Side-chain replacements in an antibody Fv against a BrnT family toxin

The target was a BrnT family toxin, the toxic partner in a bacterial toxin–antitoxin pair. Its binding site combined a strand bearing aromatic and acidic side chains, the loop after it, and an arginine-rich helical stretch.

Target sequence: MAITYDPPKRGRTLAERGLDFEDAAVVFAGPVFTFEDIRQDYGECRVVTVGFLAGRMTIIIWTPRGQDRHVFSMRKANVREQKRYAPLIR

Starting antibody Fv: VH: EVTLKESGPALVKPTQTLTLTCTFSGFSWDPSMLDFGWIRQPPGKALEWLANIMPGNRELYNPSLKNRLTISKDTSKNQVVLTMTNMDPVDTATYYCARIPILALHVWGQGTMVTVSS VL: DIQMTQSPSSLSASVGDRVTITCLASEDIDNSLAWYQQKPGKAPKLLIYAASTLESGVPSRFSGSGSGTDYTLTISSLQPEDFATYYCQQWWAFPYTFGGGTKVEIK

Folding the sequences together gives this model.
């Protein structure tokens, strides 16, 4: 299982947020909570995974592509999201 | 668009185990990523959330039901199954399955009425 | 568990009236609130989610507002097909809980 992404998007996210899409693998390997995202018809399944990177609650938006996980977005959870998701993560 | 249909017995006796099946169809992507919930409504009363099954088969249960519930999803059969043990007349209700993307109940089945009596 | 207190429990109104239904959460639910319509013998139907976002296909006379613990569903001009029971539901904290319902009757 590999992490894939749009390389320019990875570069922008790293520069602007300090988060590397390659580190999504660390988040996926730990305790997580995952749910479906249907806010738009993307033509493919999109899911939200909430987990941890270096002790910080991290939110990843991704889709399965074969055995790979294609990451669209990665960000830190805000205080309200931390309260909401902490009891659901395992 | 996903459609849902509940099936199961209309009548169960006290102490019996209820098994309800929700058959889903019309999905346009990987059914392993679909999330579902079960909700019940006693006649003339408010709705009560019972259980969810999330992507990766993560199960969530209403703690007020004291481990009486088991939820599972079989994507090879396009089914979500709810099992509820030790049925009691107070469990008489219409039982609904629903799609719960972004944790809101966007699509509901028509429901199935279950009566618990001797 | 987060309690959802819905008021009024019932109301009667005329076609064309503005109808307001309120939902009070026992703690801050950060707009994680949905409104459902249920007609007799039918499954509930989602009207509004995230407190104020109208579900696709729902008439624009329905609107939602509020924040924190206080939320409101408004029907700006009541129609005969709006005879139903309305429920709020929080999805902030599990178990996700519902209000007791508001039955809307047309005079």
């Amino acid at each position: 299982m590999a992490i894939t992404y749009d390389p320019p998007k990875r570069g922008r996210t790293l520069a602007e947020r300090g988060l590397d899409f390659e580190d999504a693998a660390v988040v996926f390997a730990g305790p997580v909570f995952t749910f479906e995202d249907i806010r738009q018809d993307y033509g493919e399944c999109r899911v939200v995974t909430v987990g941890f990177l270096a002790g910080r609650m991290t939110i990843i938006i991704w889709t399965p592509r074969g055995q790979d996980r294609h990451v669209f977005s990665m960000r830190k959870a805000n205080v309200r999201e931390q309260k909401r998701y902490a009891p659901l993560i395992r | 668009e996903v459609t849902l249909k509940e099936s199961g017995p209309a009548l169960v006796k006290p102490t019996q185990t209820l098994t309800l099946t929700c058959t889903f169809s019309g999905f346009s992507w990987d059914p392993s990523m679909l999330d579902f919930g079960w909700i019940r409504q006693p006649p003339g009363k408010a709705l009560e959330w019972l259980a969810n099954i999330m992507p990766g088969n993560r199960e969530l249960y209403n703690p007020s039901l004291k481990n009486r519930l088991t939820i599972s999803k079989d994507t090879s059969k396009n089914q979500v199954v709810l099992t509820m043990t030790n049925m009691d007349p107070v469990d008489t209700a219409t039982y609904y399955c629903a799609r719960i993307p972004i944790l809101a109940l966007h699509v509901w089945g028509q429901g199935t009425m279950v009566t618990v009596s001797s | 568990d987060i309690q959802m207190t819905q008021s009024p429990s019932s109301l009667s109104a005329s076609v064309g009236d503005r109808v307001t239904i309120t939902c009070l959460a026992s703690e801050d639910i950060d707009n994680s609130l949905a409104w459902y319509q249920q007609k007799p013998g039918k499954a509930p139907k989602l009207l509004i989610y995230a407190a104020s976002t109208l579900e696709s296909g729902v008439p624009s006379r329905f609107s939602g507002s509020g924040s924190g613990t206080d939320y409101t569903l408004t029907i700006s001009s009541l129609q005969p097909e709006d005879f139903a029971t309305y429920y709020c539901q929080q999805w902030w904290a599990f178990p996700y809980t519902f209000g007791g319902g508001t039955k809307v009757e047309i005079k």

Residues are numbered sequentially along each chain, without an antibody numbering scheme. Every structure and every change in binding described here was predicted by computation, and none was measured. Each round made one or two replacements in the incumbent, the best design so far, and was judged against it.

Round 1 combined heavy-chain Trp29His and Pro101Leu. The tryptophan had rested against target Glu44 and Cys45, and the proline against target Glu36 and Ile38. By prediction, this variant probably bound far less strongly, and it was dropped. It could not be placed reliably on the target, so neither replacement could be singled out.

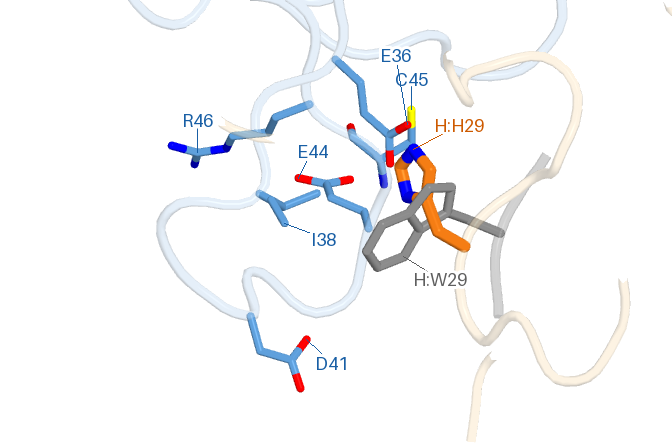
Heavy-chain Trp29His overlaid on the incumbent's pose, with the old side chain gray, the new one orange, and target residues including Glu44 and Cys45 blue. These views use one predicted model apiece and draw its polar contacts as dashes; the discussion ignores those that don't recur across predictions.

Round 2 paired heavy-chain Arg99Asn with light-chain Tyr96Phe. The arginine had formed a salt bridge with target Glu36, while the tyrosine had only grazed target Leu88. Here is what the pair did: it sharply lowered predicted affinity, and the incumbent stayed. No trustworthy complex emerged. Losing the salt bridge was a plausible cause, since asparagine is short and uncharged, but that replacement was not tested alone.

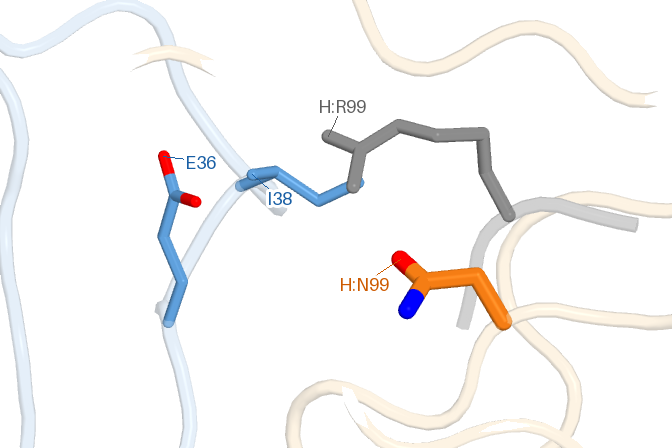
Heavy-chain Arg99Asn beside target Glu36 and Ile38.

Round 3 made heavy-chain Trp29His and Asp35Tyr. The tryptophan had lain on target Glu44 and Cys45, and the aspartate had hydrogen-bonded to the backbone of target Glu36. The combination appeared highly detrimental to modelled binding and was set aside. Its position on the target was uncertain, leaving a smaller ring at position 29 and crowding at position 35 as possible explanations.

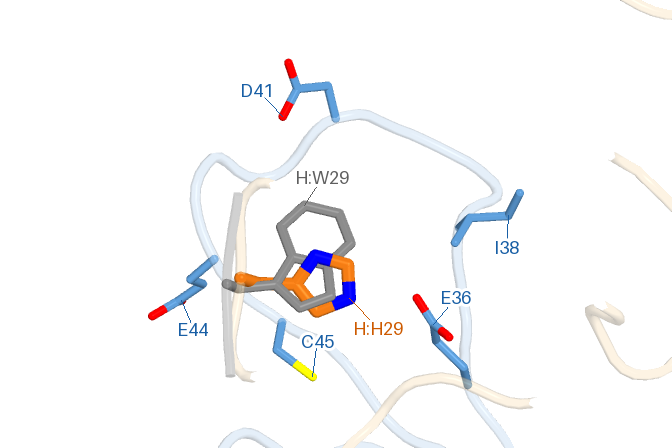
Heavy-chain Trp29His overlaid on the incumbent's pose, near target Glu36, Glu44 and Cys45.

Round 4 introduced light-chain Asp30Gln and Trp91Tyr. The aspartate had made a salt bridge with target Arg80, and the tryptophan had leaned on target Arg84 while hydrogen-bonding to it through its own backbone. This variant was predicted to bind much less strongly and was discarded. There was no dependable structure to inspect, though glutamine lacks the charge that had complemented Arg80.

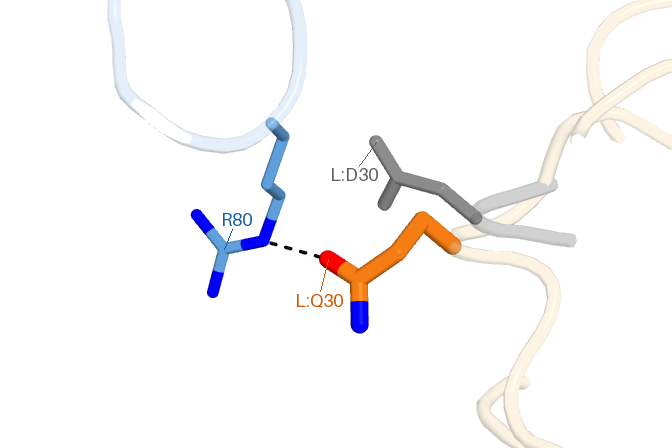
Light-chain Asp30Gln beside target Arg80.

Round 5 tried heavy-chain Trp29Tyr and Pro101Phe, changing the residues that met target Glu44 and Cys45, and Glu36 and Ile38, respectively. Their effect was a large fall in computed affinity, and neither was kept. Without a credible bound arrangement, contacts could not explain the loss.

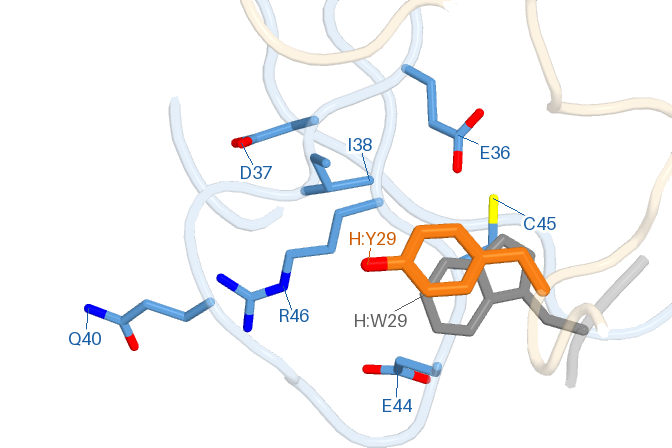
Heavy-chain Trp29Tyr overlaid on the incumbent's pose, near target Gln40, Glu44 and Cys45.

Round 6 tested heavy-chain Asp35Lys alone. The aspartate had hydrogen-bonded to the backbone of target Glu36, despite sitting near that residue's negative charge. The replacement appeared severely detrimental to predicted binding, so aspartate stayed. The model found no convincing placement for the variant. Although lysine offered an opposite charge, the short aspartate's fit and hydrogen bond probably mattered more than relieving repulsion.

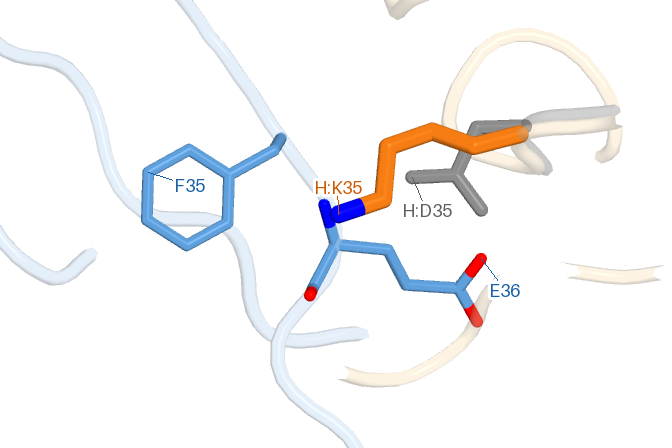
Heavy-chain Asp35Lys overlaid on the incumbent's pose, beside target Phe35 and Glu36.

Round 7 joined heavy-chain Arg58His with Pro101Leu. The arginine had hydrogen-bonded to the backbone of target Leu88 and lain against the similarly charged target Arg90; the proline had touched target Glu36 and Ile38. The variant was expected to bind far less strongly and was dropped. Its binding geometry was unresolved, and the two effects could not be separated.

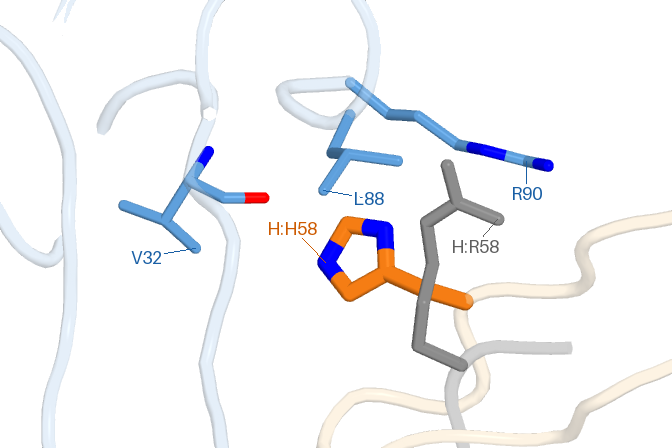
Heavy-chain Arg58His with target Val32, Leu88 and Arg90.

Round 8 combined heavy-chain Pro101His with light-chain Asp28Lys. The proline had sat against target Glu36 and Ile38, whereas the aspartate had no consistent partner. Together they greatly lowered predicted affinity, leaving the starting design in place. No reliable complex showed why. Histidine may have fitted poorly, or lysine may have been unwelcome near the target's basic helix.

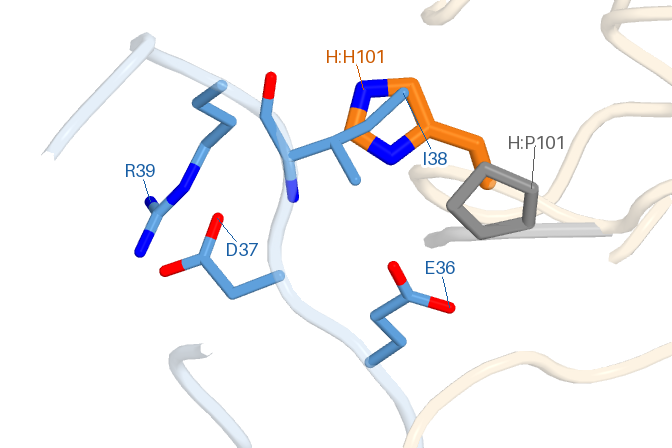
Heavy-chain Pro101His overlaid on the incumbent's pose, along target Glu36 to Arg39.

Round 9 made heavy-chain Ile102Ser in CDR-H3, the third heavy-chain binding loop. The isoleucine had touched target Arg39 and shared a backbone-to-backbone hydrogen bond with target Glu36. Ile102Ser appeared beneficial to modelled binding, and the variant became the incumbent. Serine preserved that bond and added one to the backbone of target Ile38. A small polar side chain probably suited this spot because the target loop offered backbone groups that a hydrocarbon side chain cannot satisfy.

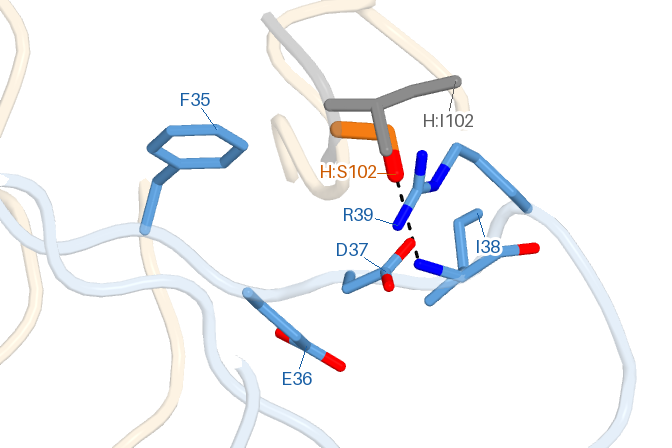
Heavy-chain Ile102Ser with target Glu36, Ile38 and Arg39.

Round 10 paired heavy-chain Met33Tyr with light-chain Ser32Glu. The methionine had nestled against target Cys45, Val47 and Trp62, and the serine had scarcely reached target Arg84. By prediction, the variant probably bound more strongly, and both replacements were carried forward. Tyrosine covered target Val47, Trp62 and Pro64, while glutamate formed salt bridges with target Arg39 and Arg84. Heavy-chain Ser102 also gained contact with target Arg39, including a hydrogen bond to its backbone. Either the ring on a hydrophobic patch or the charge pairing could have helped; this round could not distinguish them.

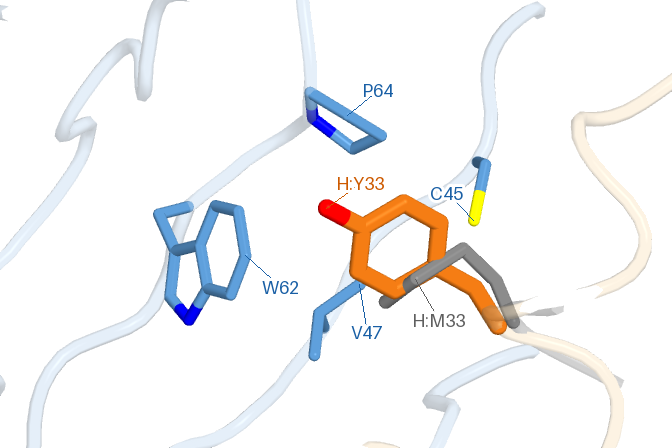
Heavy-chain Met33Tyr with target Cys45, Val47, Trp62 and Pro64.

Round 11 tested heavy-chain Pro55Ile in CDR-H2, where proline had touched target Thr34 and Phe35. Here is what the replacement did: it raised predicted affinity, and it was kept. Isoleucine held those contacts and reached target Glu36 and Val47, while heavy-chain Tyr33 traded target Val47 for Cys45. The larger, branched hydrophobic side chain probably filled the space over the strands more completely.

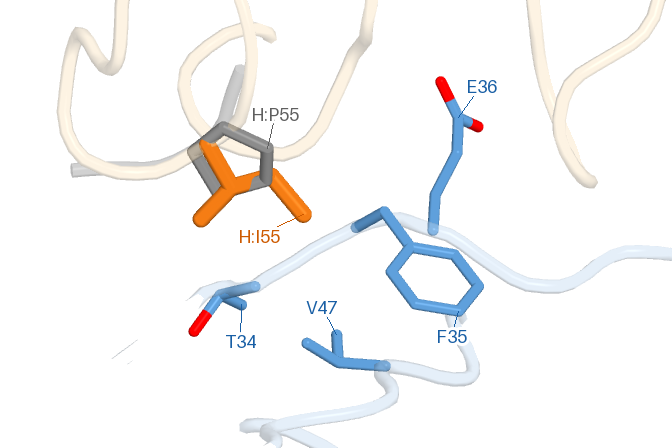
Heavy-chain Pro55Ile with target Thr34, Phe35, Glu36 and Val47.

Round 12 made heavy-chain Arg58His by itself. In this incumbent, arginine had contacted target Phe33 and Arg90 and hydrogen-bonded to the backbone of target Leu88. The replacement appeared inconsequential for computed binding, so arginine remained. Histidine preserved those interactions, removed the close pairing of positive charges and hydrogen-bonded to Arg90. These apparent advantages brought no clear gain, suggesting that either residue could do the job here.

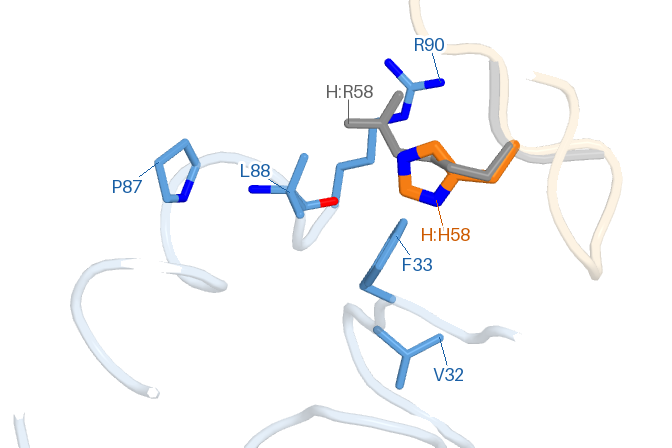
Heavy-chain Arg58His with target Phe33, Leu88 and Arg90.

Round 13 tried light-chain Trp92Tyr in CDR-L3. The tryptophan had lain against target Arg80 and Arg84, with its backbone hydrogen-bonded to the latter. The variant was predicted to bind about as strongly and was not adopted. Tyrosine touched both arginines and target Lys83, and a hydrogen bond to the Arg80 backbone replaced the one to Arg84. Light-chain Glu27 also gained a salt bridge with Lys83. Either aromatic ring seemed an adequate surface for these long basic side chains.

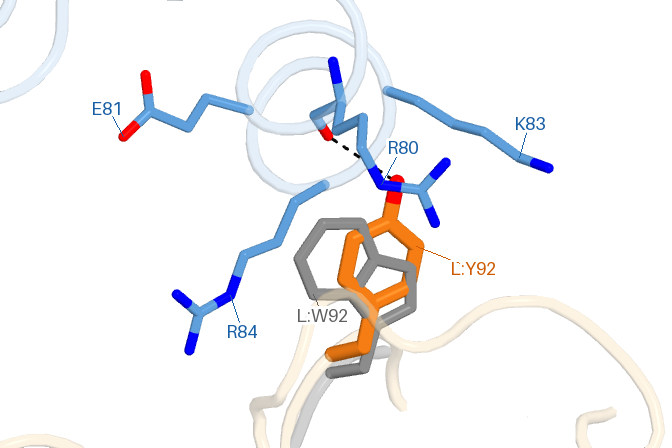
Light-chain Trp92Tyr with target Arg80, Lys83 and Arg84.

Round 14 restored serine through light-chain Glu32Ser. The glutamate had formed salt bridges with target Arg39 and Arg84. The reversal left predicted affinity essentially unchanged, and the incumbent kept glutamate. Serine lost both bridges and only brushed Arg84. Salt bridges can contribute little overall because charged groups must shed water to form them. By inference, heavy-chain Met33Tyr was the likelier source of the gain in round 10.

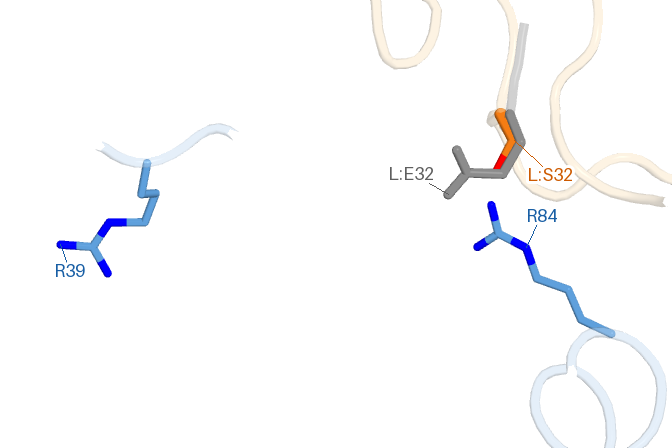
Light-chain Glu32Ser with target Arg39 and Arg84.

Round 15 combined heavy-chain Pro101Asn with light-chain Asp28Trp. The proline had contacted target Glu36 and Ile38, and the aspartate by now held target Arg80 through a salt bridge and a backbone hydrogen bond. The pair appeared detrimental to predicted binding and was dropped. Asparagine hydrogen-bonded to target Glu36 and the Asp37 backbone but left Ile38, while tryptophan found no steady partner. Among other shifts, heavy-chain Met54 lost target Phe35. Giving up nonpolar contact or the hold on Arg80 may have outweighed the new hydrogen bonds.

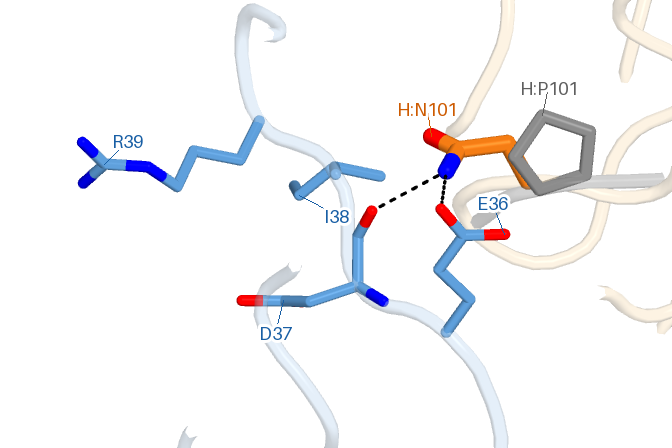
Heavy-chain Pro101Asn with target Glu36, Asp37 and Ile38.

Round 16 made light-chain Asp28Asn and Tyr49Phe. The aspartate had paired with target Arg80, and the framework tyrosine had just skimmed target Arg39. This variant was expected to bind about as strongly as the incumbent, which stayed. Asparagine still touched and hydrogen-bonded to Arg80, and phenylalanine settled against Arg39. A neutral polar contact may therefore have sufficed at position 28, although compensation by phenylalanine could not be excluded.

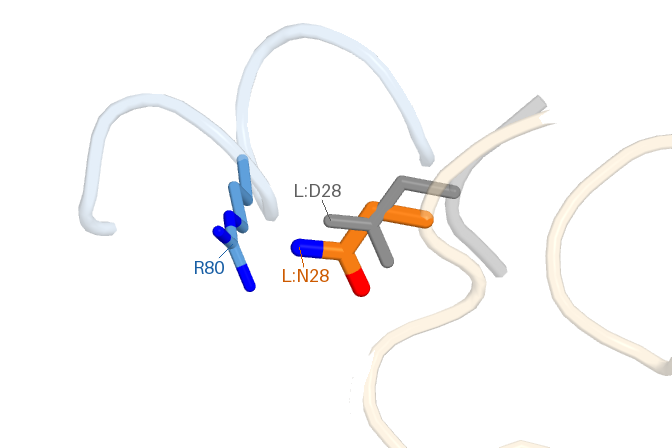
Light-chain Asp28Asn beside target Arg80.

Round 17 tested heavy-chain Ile55Gln. The isoleucine had spanned target Thr34, Phe35, Glu36 and Val47. Here is what glutamine did: it lowered modelled affinity, so isoleucine was retained. Glutamine touched only Thr34 and Phe35, as proline had. This supported the inference that the position benefited from hydrophobic bulk covering more of the strand surface.

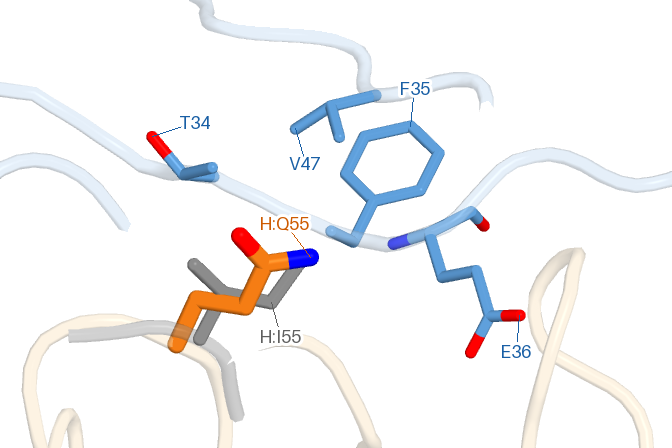
Heavy-chain Ile55Gln with target Thr34, Phe35, Glu36 and Val47.

Round 18 paired heavy-chain Met54Phe with Pro101Leu. The methionine had rested on target Phe33 and Phe35, and the proline on target Glu36 and Ile38. The pair appeared beneficial to predicted binding, and both were adopted. Each new residue kept its predecessor's partners. Heavy-chain Trp29 gained a hydrogen bond to target Glu36 and contacts with Gln40 and Gly43, while heavy-chain Leu60 lost target Phe33 and light-chain Glu32 lost its bridge to target Arg39. Aromatic packing or a fuller fit against Ile38 may have helped, but neither replacement was isolated. Pro101Leu had also featured in two much poorer variants, so its effect may have depended on the surrounding residues.

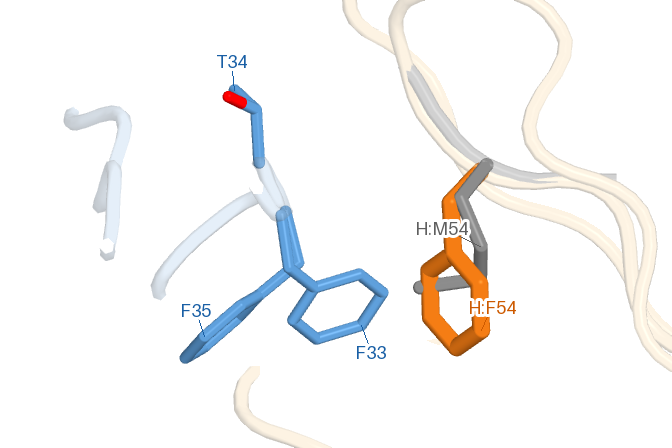
Heavy-chain Met54Phe with target Phe33, Thr34 and Phe35.

The round 18 variant was the best overall and was predicted to bind far better than the start, with a confidently modelled interface. It carried heavy-chain Met33Tyr, Met54Phe, Pro55Ile, Pro101Leu and Ile102Ser, plus light-chain Ser32Glu.

Final antibody Fv: VH: EVTLKESGPALVKPTQTLTLTCTFSGFSWDPSYLDFGWIRQPPGKALEWLANIFIGNRELYNPSLKNRLTISKDTSKNQVVLTMTNMDPVDTATYYCARILSLALHVWGQGTMVTVSS VL: DIQMTQSPSSLSASVGDRVTITCLASEDIDNELAWYQQKPGKAPKLLIYAASTLESGVPSRFSGSGSGTDYTLTISSLQPEDFATYYCQQWWAFPYTFGGGTKVEIK

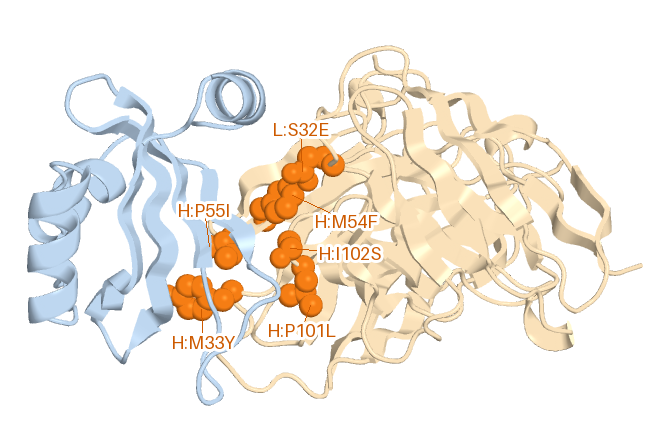
The whole final complex, with the target pale blue, the binder pale orange and the side chains that differ from the start as orange spheres.

The predictions favored a heavy chain that covered the target's strands with nonpolar surface while satisfying nearby backbone groups. That meant heavy-chain tyrosine at 33 against target Val47, Trp62 and Pro64, a branched hydrophobic residue at 55, and a small hydrogen-bonding residue at 102. Heavy-chain Phe54 and Leu101 were favored as a pair. Heavy-chain Trp29, Asp35 and Arg99 surrounded target Glu36, and every variant that altered one fared far worse, although only Asp35 was changed alone.

On the helical side, the favored designs met target Arg80 and Arg84 with acidic and aromatic light-chain residues. Light-chain Asp30 and Trp91 were best left together, whereas light-chain Tyr92, Ser32 and Asn28 (alongside Phe49) were tolerated, as was heavy-chain His58 in a later incumbent. The predictions argued against lysine at heavy-chain 35 and glutamine at heavy-chain 55 and, less directly, against aromatic or polar residues at heavy-chain 101. Overall, they rewarded close nonpolar fit and hydrogen bonds to the target's backbone around Glu36 to Ile38 more than additional salt bridges.